# Side-chain replacements in a minibinder against a CENP-V/GFA domain protein

The target is a CENP-V/GFA domain-containing protein from Paracoccaceae.

Target sequence: MTDAPQDHPQTQGGCQCGAIRFTITAGPGKAGLCHCRMCQRATGNAFAPLYEVPAARVFWEGAAPTEWASSNISQRGFCPTCGTPLYLRTDDTFEFMAGCLSPDFPFRPQDQGGMEARKGWLDALPSLPAHTTRPELLAVVVSHQSKEN

Starting binder sequence: DELFEGLSEEEKKERRELVKKMLIMRYMNHTENLNILMEKLADAIRESKEKKDLSEEEREKYRKLIELLIRRIPNTFKNYEEKKARLEELSQ

Structure prediction before any mutation:
Amino acid sequence: MTDAPQDHPQTQGGCQCGAIRFTITAGPGKAGLCHCRMCQRATGNAFAPLYEVPAARVFWEGAAPTEWASSNISQRGFCPTCGTPLYLRTDDTFEFMAGCLSPDFPFRPQDQGGMEARKGWLDALPSLPAHTTRPELLAVVVSHQSKEN
Amino acid sequence: DELFEGLSEEEKKERRELVKKMLIMRYMNHTENLNILMEKLADAIRESKEKKDLSEEEREKYRKLIELLIRRIPNTFKNYEEKKARLEELSQ
């Protein structure tokens, strides 16, 4: 029920350096989290926030990602220049890392999978002390991140 | 049959049913992809003919999109036929 595809607006995305860009046309999609060990290793994160779409919604506008066959049925795409992990795909579907999508895209996870590998420290996130980036650090850091969303 | 190696007959039956279920889901996904691509092609053709005051850049953009879609549809259809054949094979 909560996994049912929903219609979503068109969005764009890409890697950190801008060499790889794509458009995901409007249409059905599903937002979720995956905690499985493979997603943890692929992203270097506790989980992967994934936007799953039919492959027909995906259009590449620049260089193609480099892929690694992570299983007998799936490929993981990443940018060979900056290392950004972009997606997991089959022939039929892409699951994009939500962090690569335009910040205006309304990513709202509807479920989560891979719970057998979920990191328990995630429970503490709301109670951790938090702050914005320190001003003295901002004054000296020059980002090489692409200005494209 | 690598998927069945080392399994008891009961385990083989269970695995076969799971494989059939996965193939049905992938077959339905390919059908959806074909419908999306065909709709987008029809829309691109219609829009390229109906919109007034298209710039040269906009006309080239439509031309490239239409060409891309014409290439992608046969590949998607080939994948659909492969999945259908595999499903029929397992259903015997």

Every structure and binding outcome described here is a computed prediction, not an experimental measurement.

1. The first variant makes two replacements in binder helix 1, N29K and K40L. In the starting design, N29 rests against target D92, and K40 lies across target T25 and F59. Together they are predicted to stabilize the complex. K29 still touches D92 and also reaches target T93, while L40 gives up T25 and stays on F59. Leucine is a natural partner for an aromatic ring, and a lysine near an aspartate could also help, so this comparison cannot divide the credit. The variant becomes the parent sequence, the best design so far and the one on which further replacements are made.

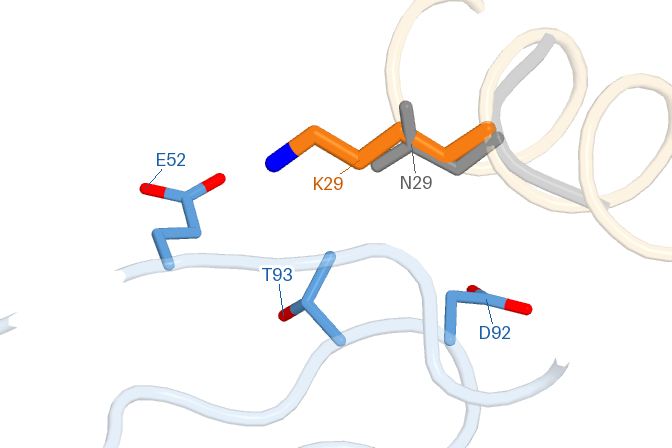
Replacement N29K beside target E52, D92 and T93, with the old side chain in gray, the new one in orange and target residues in blue. Here and below, any dashes link polar atoms that lie close in one sampled model; the text goes by what most predictions agree on, which may be fewer bonds.

2. I36T changes a helix 1 isoleucine that sits against target P54, A56 and R57. Predicted binding is much weaker, and the model no longer places the binder with any confidence. Threonine keeps the branched shape but is shorter and carries a hydroxyl. The proline ring and alanine methyl offer that hydroxyl no partner, so the likely cost is lost nonpolar packing. I36 stays.

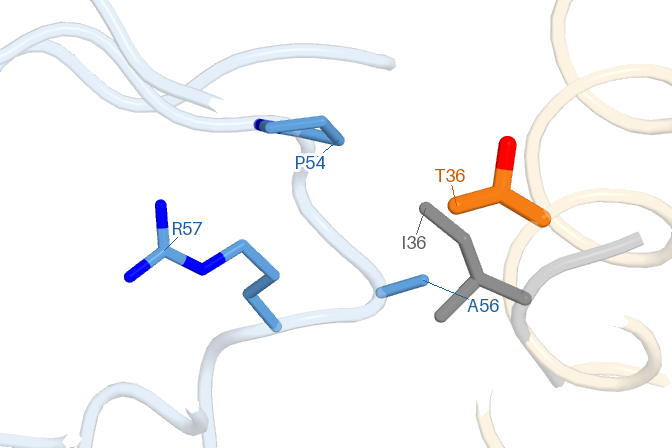
Replacement I36T with target P54, A56 and R57.

3. Next, E32V in helix 1 is paired with R72Y in helix 2. Binder E32 only grazes target P28 and P54, whereas R72 lies on target F59 and hydrogen-bonds to the backbone of target A55 and V58. The pair is expected to reduce affinity sharply, and no reliable bound arrangement emerges. A rigid tyrosine cannot reproduce the way arginine offers several hydrogen-bond donors at the end of a flexible chain, which makes R72Y the likelier cause. Valine is also a poor helix former, however, and may share the blame. Neither replacement is kept.

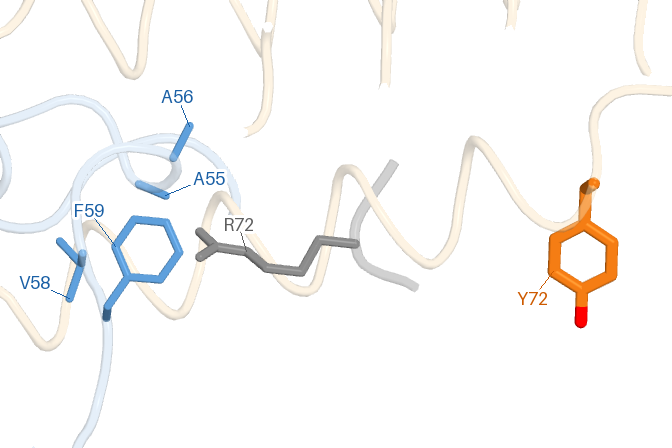
Replacement R72Y, laid onto the parent's pose, with target A55, A56, V58 and F59.

4. K29Q and H30Y alter neighboring helix 1 residues that face a target loop. In the parent sequence, K29 touches target D92 and T93, and H30 both contacts and hydrogen-bonds to D92. This variant is predicted to destabilize the complex. Q29 keeps the lysine's partners and binder E32 settles against target P54, but Y30 makes no hydrogen bond and only brushes D92. The larger ring probably cannot put its polar group where histidine does, although the change at position 29 may also contribute. The parent sequence is unchanged.

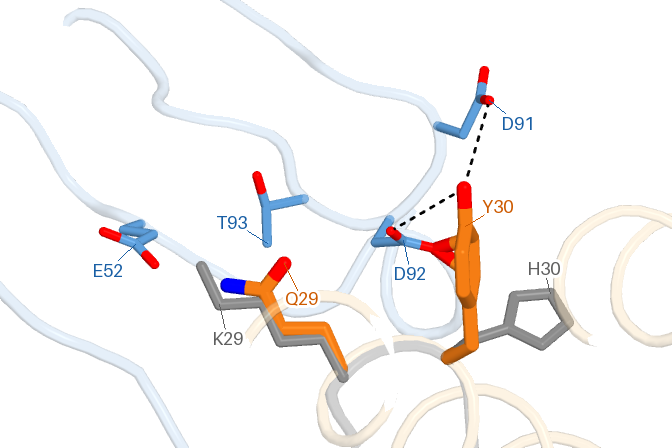
Replacements K29Q and H30Y with target E52, D91, D92 and T93.

5. N33F replaces a helix 1 asparagine that nestles against target P54 and A56 and hydrogen-bonds to the backbone of target A55, A56 and D92. Predicted affinity falls steeply, leaving no dependable model of the complex. The small amide ties two separate stretches of the target together, acting through main-chain groups that demand a precise distance and angle. A phenyl ring can make none of those bonds and is probably too large for the space. N33 is retained.

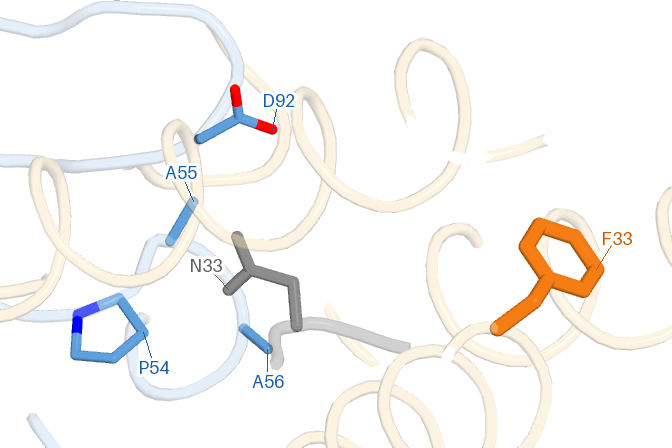
Replacement N33F, laid onto the parent's pose, with target P54, A55, A56 and D92.

6. This variant combines E32Q with R72K. As before, binder E32 is at the fringe of target P28 and P54, while R72 contacts target F59 and the backbone of A55 and V58. Although both replacements are conservative, predicted binding is far weaker and the binder's placement becomes uncertain. Lysine preserves the positive charge but lacks the broad, flat guanidinium group, which can bridge backbone carbonyls and lie against a ring. That suggests charge alone is not enough at position 72, with the caveat that E32 has changed as well. Both are dropped.

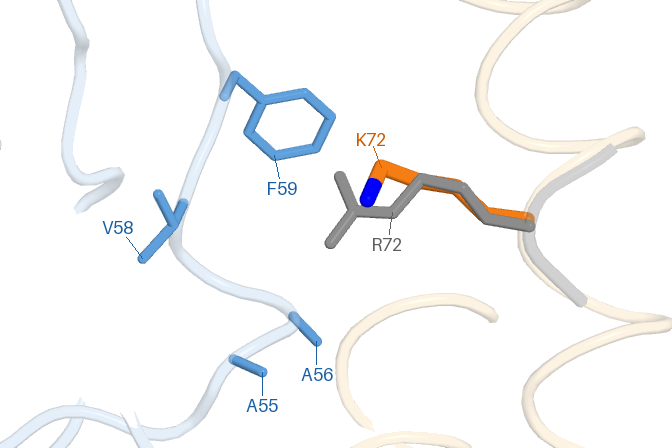
Replacement R72K with target A55, A56, V58 and F59.

7. In helix 2, L69F puts an aromatic ring in place of a leucine that rests on target F59. The replacement is predicted to destabilize the complex severely, and the model finds no convincing docking. Two phenyl rings can pack well, but only when there is room. Binder L40, L68 and R72 already gather around F59, so a larger, stiffer side chain probably crowds either the target or the binder's own helices. L69 remains.

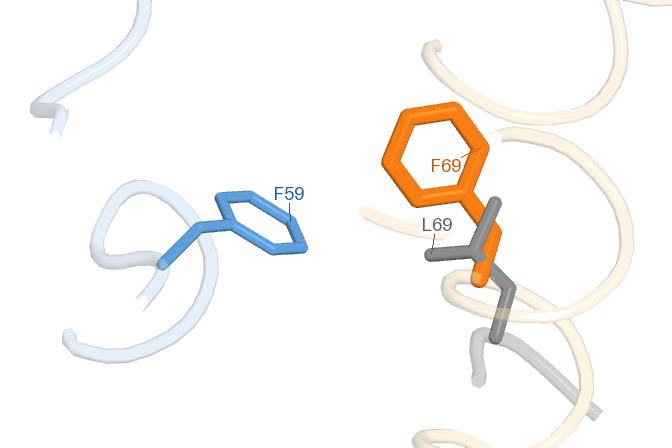
Replacement L69F with target F59.

8. E2P lies in the loop at the binder's N-terminus, where the glutamate has no lasting contact with the target. Predicted binding is essentially unchanged. The proline makes no steady contact either, and a terminal loop can presumably absorb its backbone restriction more easily than the middle of a helix could. With no clear gain, the parent sequence stays as it is.

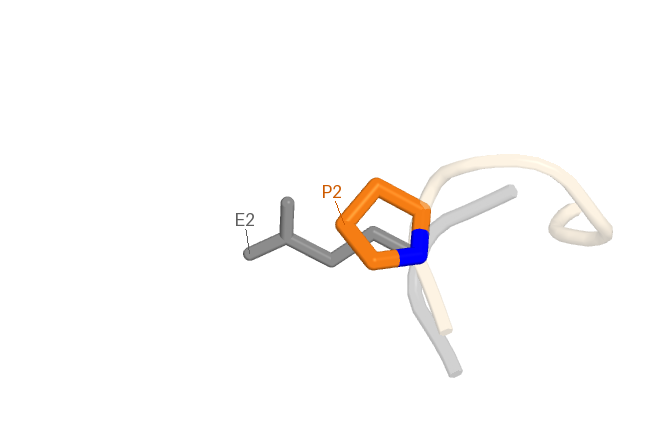
Replacement E2P, with no target residue close enough to be drawn.

9. L40K and L65K place a lysine in each of the binder's first two helices. L40 sits on target F59, and L65 just reaches the same ring. A large loss of affinity is expected, with no trustworthy bound structure. Charged groups around F59 would probably be costly to strip of water. The starting design docks with K40, so the new lysine at 65, or the two charges together, may be what the site cannot accommodate. Both leucines are kept.

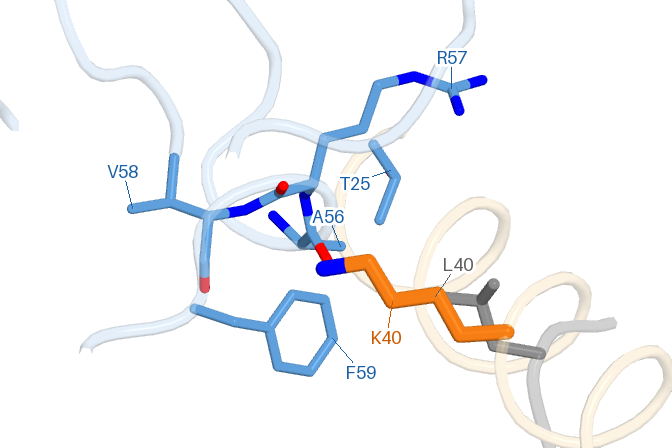
Replacement L40K, laid onto the parent's pose, with target T25, A56, R57, V58 and F59.

10. L40F and R72A act on two binder residues that touch target F59, with R72 also bonding to the backbone of target A55 and V58. Binding is predicted to be much weaker, and the complex cannot be modelled confidently. Alanine removes the arginine's hydrogen bonds and most of its packing surface, while phenylalanine may crowd F59. Every variant lacking R72 has now fared badly, which points to the arginine, though each also carries a second replacement. This one is set aside too.

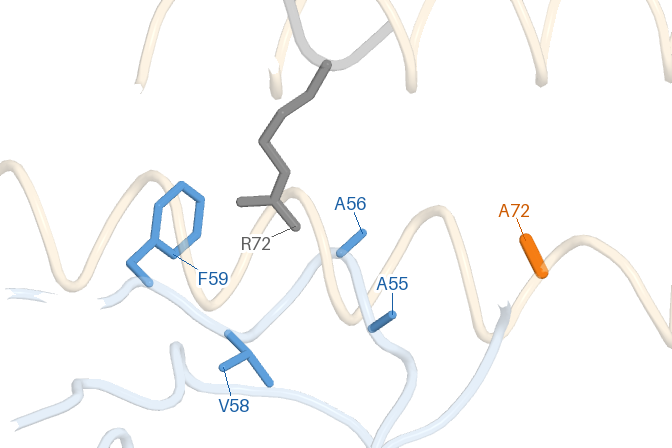
Replacement R72A, laid onto the parent's pose, with target A55, A56, V58 and F59.

11. N33Q and L37F enlarge two residues one turn apart on helix 1. Both touch target A56, and N33 also contacts target P54 and bonds to the backbone of A55, A56 and D92. The pair is predicted to destabilize the complex strongly, and the binder has no well-defined position. Glutamine keeps the amide, but its extra methylene would likely carry it past the asparagine's partners. A ring at position 37 could also push the helix away from A56. Either could account for the result, and neither is carried forward.

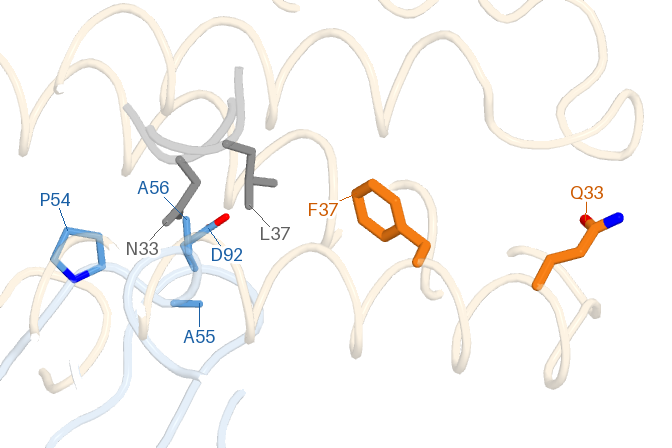
Replacements N33Q and L37F, laid onto the parent's pose, with target P54, A55, A56 and D92.

12. L37M changes only the helix 1 leucine that covers target A56. Expected affinity stays about level. M37 covers the same alanine, binder L65 moves more firmly onto target F59, and binder R72 loses its hydrogen bond to the target A55 backbone. A flexible nonpolar side chain of similar volume seems to do the leucine's job without adding anything, so the parent sequence keeps L37.

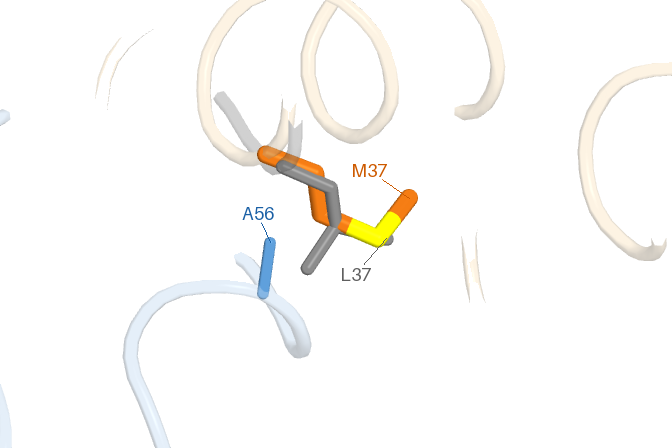
Replacement L37M with target A56.

13. E2P is now combined with K29N, which restores the starting residue at that helix 1 position. Binder E2 has no stable target contact, and K29 touches target D92 and T93. The variant is expected to enhance affinity greatly. P2 remains clear of the target and N29 touches only D92. Nearby, binder R26 comes onto D92 and H30 gains a hydrogen bond to target D91, while R72 lets go of the target A55 backbone. Because E2P alone made little difference, K29N is the probable source of the gain, perhaps because the shorter side chain lets its neighbors approach the acidic loop. In hindsight, the first variant's benefit probably came from K40L. This becomes the parent sequence, carrying P2, N29 and L40.

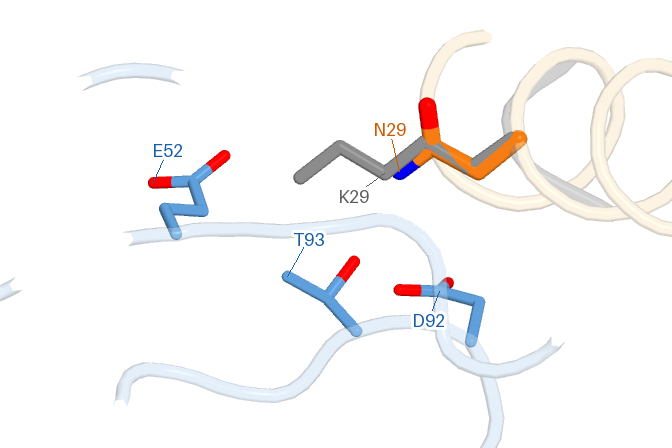
Replacement K29N with target E52, D92 and T93.

14. Y27M replaces a helix 1 tyrosine that makes no persistent contact with the target. Predicted binding is stronger. M27 does not engage the target either, and the one change at the interface is that binder R72 recovers its hydrogen bond to the target A55 backbone. The contacts do not really explain the gain, since earlier variants lost that bond without an overall penalty. A small adjustment in the binder's own packing is possible. M27 joins the parent sequence.

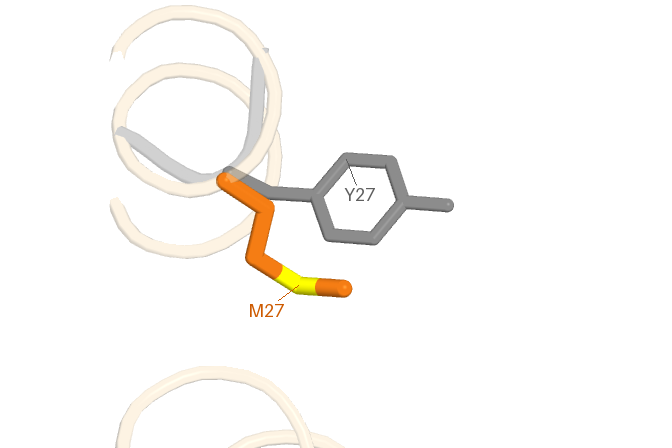
Replacement Y27M, with no target residue close enough to be drawn.

15. R26E and I36K both fall in helix 1. In the current parent sequence, R26 forms salt bridges with target D91 and D92, and I36 lies against target P54 and A56. Together they are expected to reduce affinity drastically, and no credible binding mode remains. Glutamate would face the aspartates with a like charge, while lysine would bring a charge onto the nonpolar patch where threonine was already poorly tolerated. Both are plausible causes, and the variant cannot separate them. R26 and I36 stay.

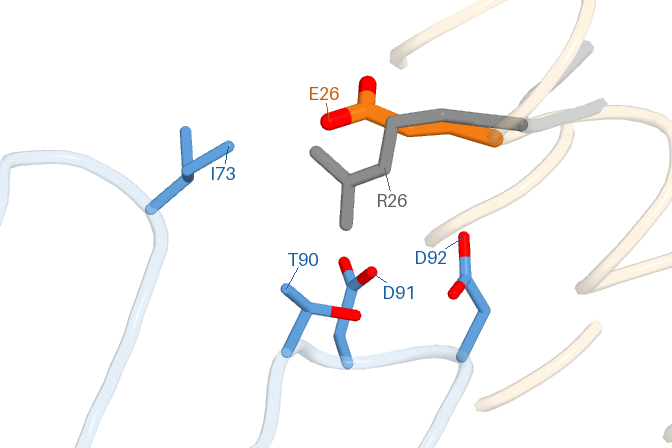
Replacement R26E, laid onto the parent's pose, with target I73, T90, D91 and D92.

16. N35L replaces a helix 1 residue with no steady target contact, and N79R replaces a helix 2 residue that touches target D91. The predicted stability of the complex hardly moves. L35 stays off the target, R79 touches D91 without forming a salt bridge, and binder H30 loses its hydrogen bond to that aspartate. With binder R26 and K83 already paired to D91, another positive charge may have little to offer. Neither replacement is adopted.

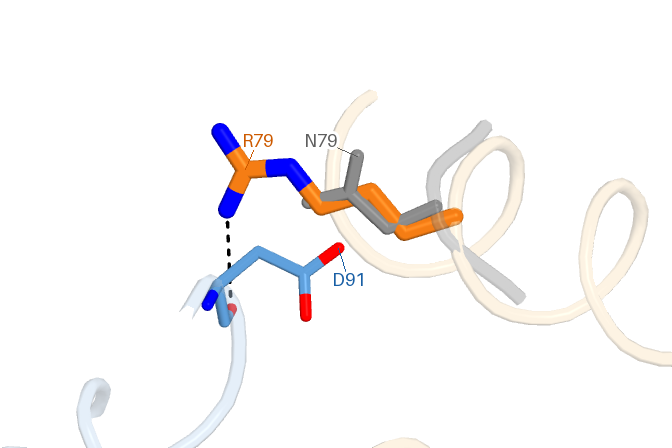
Replacement N79R with target D91.

The best design overall is variant 14, which differs from the start by E2P, Y27M and K40L. Its interface is modelled with confidence, and its predicted binding is far stronger than that of the starting design.

Final binder sequence: DPLFEGLSEEEKKERRELVKKMLIMRMMNHTENLNILMELLADAIRESKEKKDLSEEEREKYRKLIELLIRRIPNTFKNYEEKKARLEELSQ

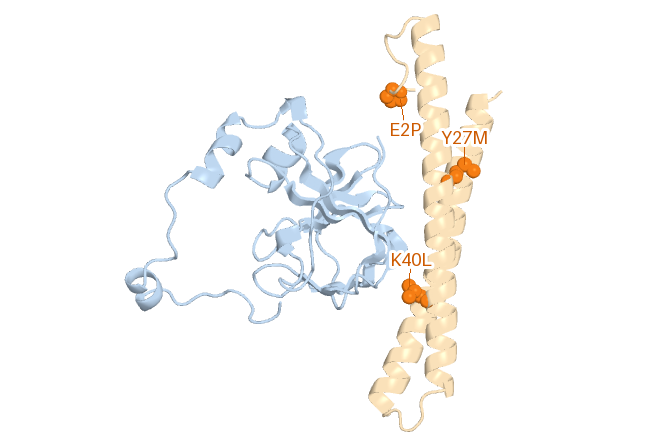
The whole final complex, with the target in pale blue, the binder in pale orange and the side chains that differ from the start as orange spheres.

Against this target, the predictions favor closely fitted aliphatic side chains on the nonpolar surface. Binder leucines 40, 65, 68 and 69 surround target F59, I36 covers target P54 and A56, and either leucine or methionine serves at position 37. Variants that bring aromatic bulk, polarity or charge to positions 36, 37, 40, 65 or 69 are predicted to bind much more weakly, though only I36T and L69F were tried alone.

The predictions also favor keeping the polar residues that grip the target backbone: N33 for A55, A56 and D92, and R72 for A55 and V58. Even the variants carrying their close relatives, glutamine and lysine, fare badly, albeit alongside other replacements. At the target's acidic D91 and D92 loop, the preferred arrangement is positive charge from binder R26 and K83, a hydrogen bond from H30 and a compact asparagine at 29. A negative charge facing this loop looks best avoided, and additional positive charge brings no evident predicted benefit.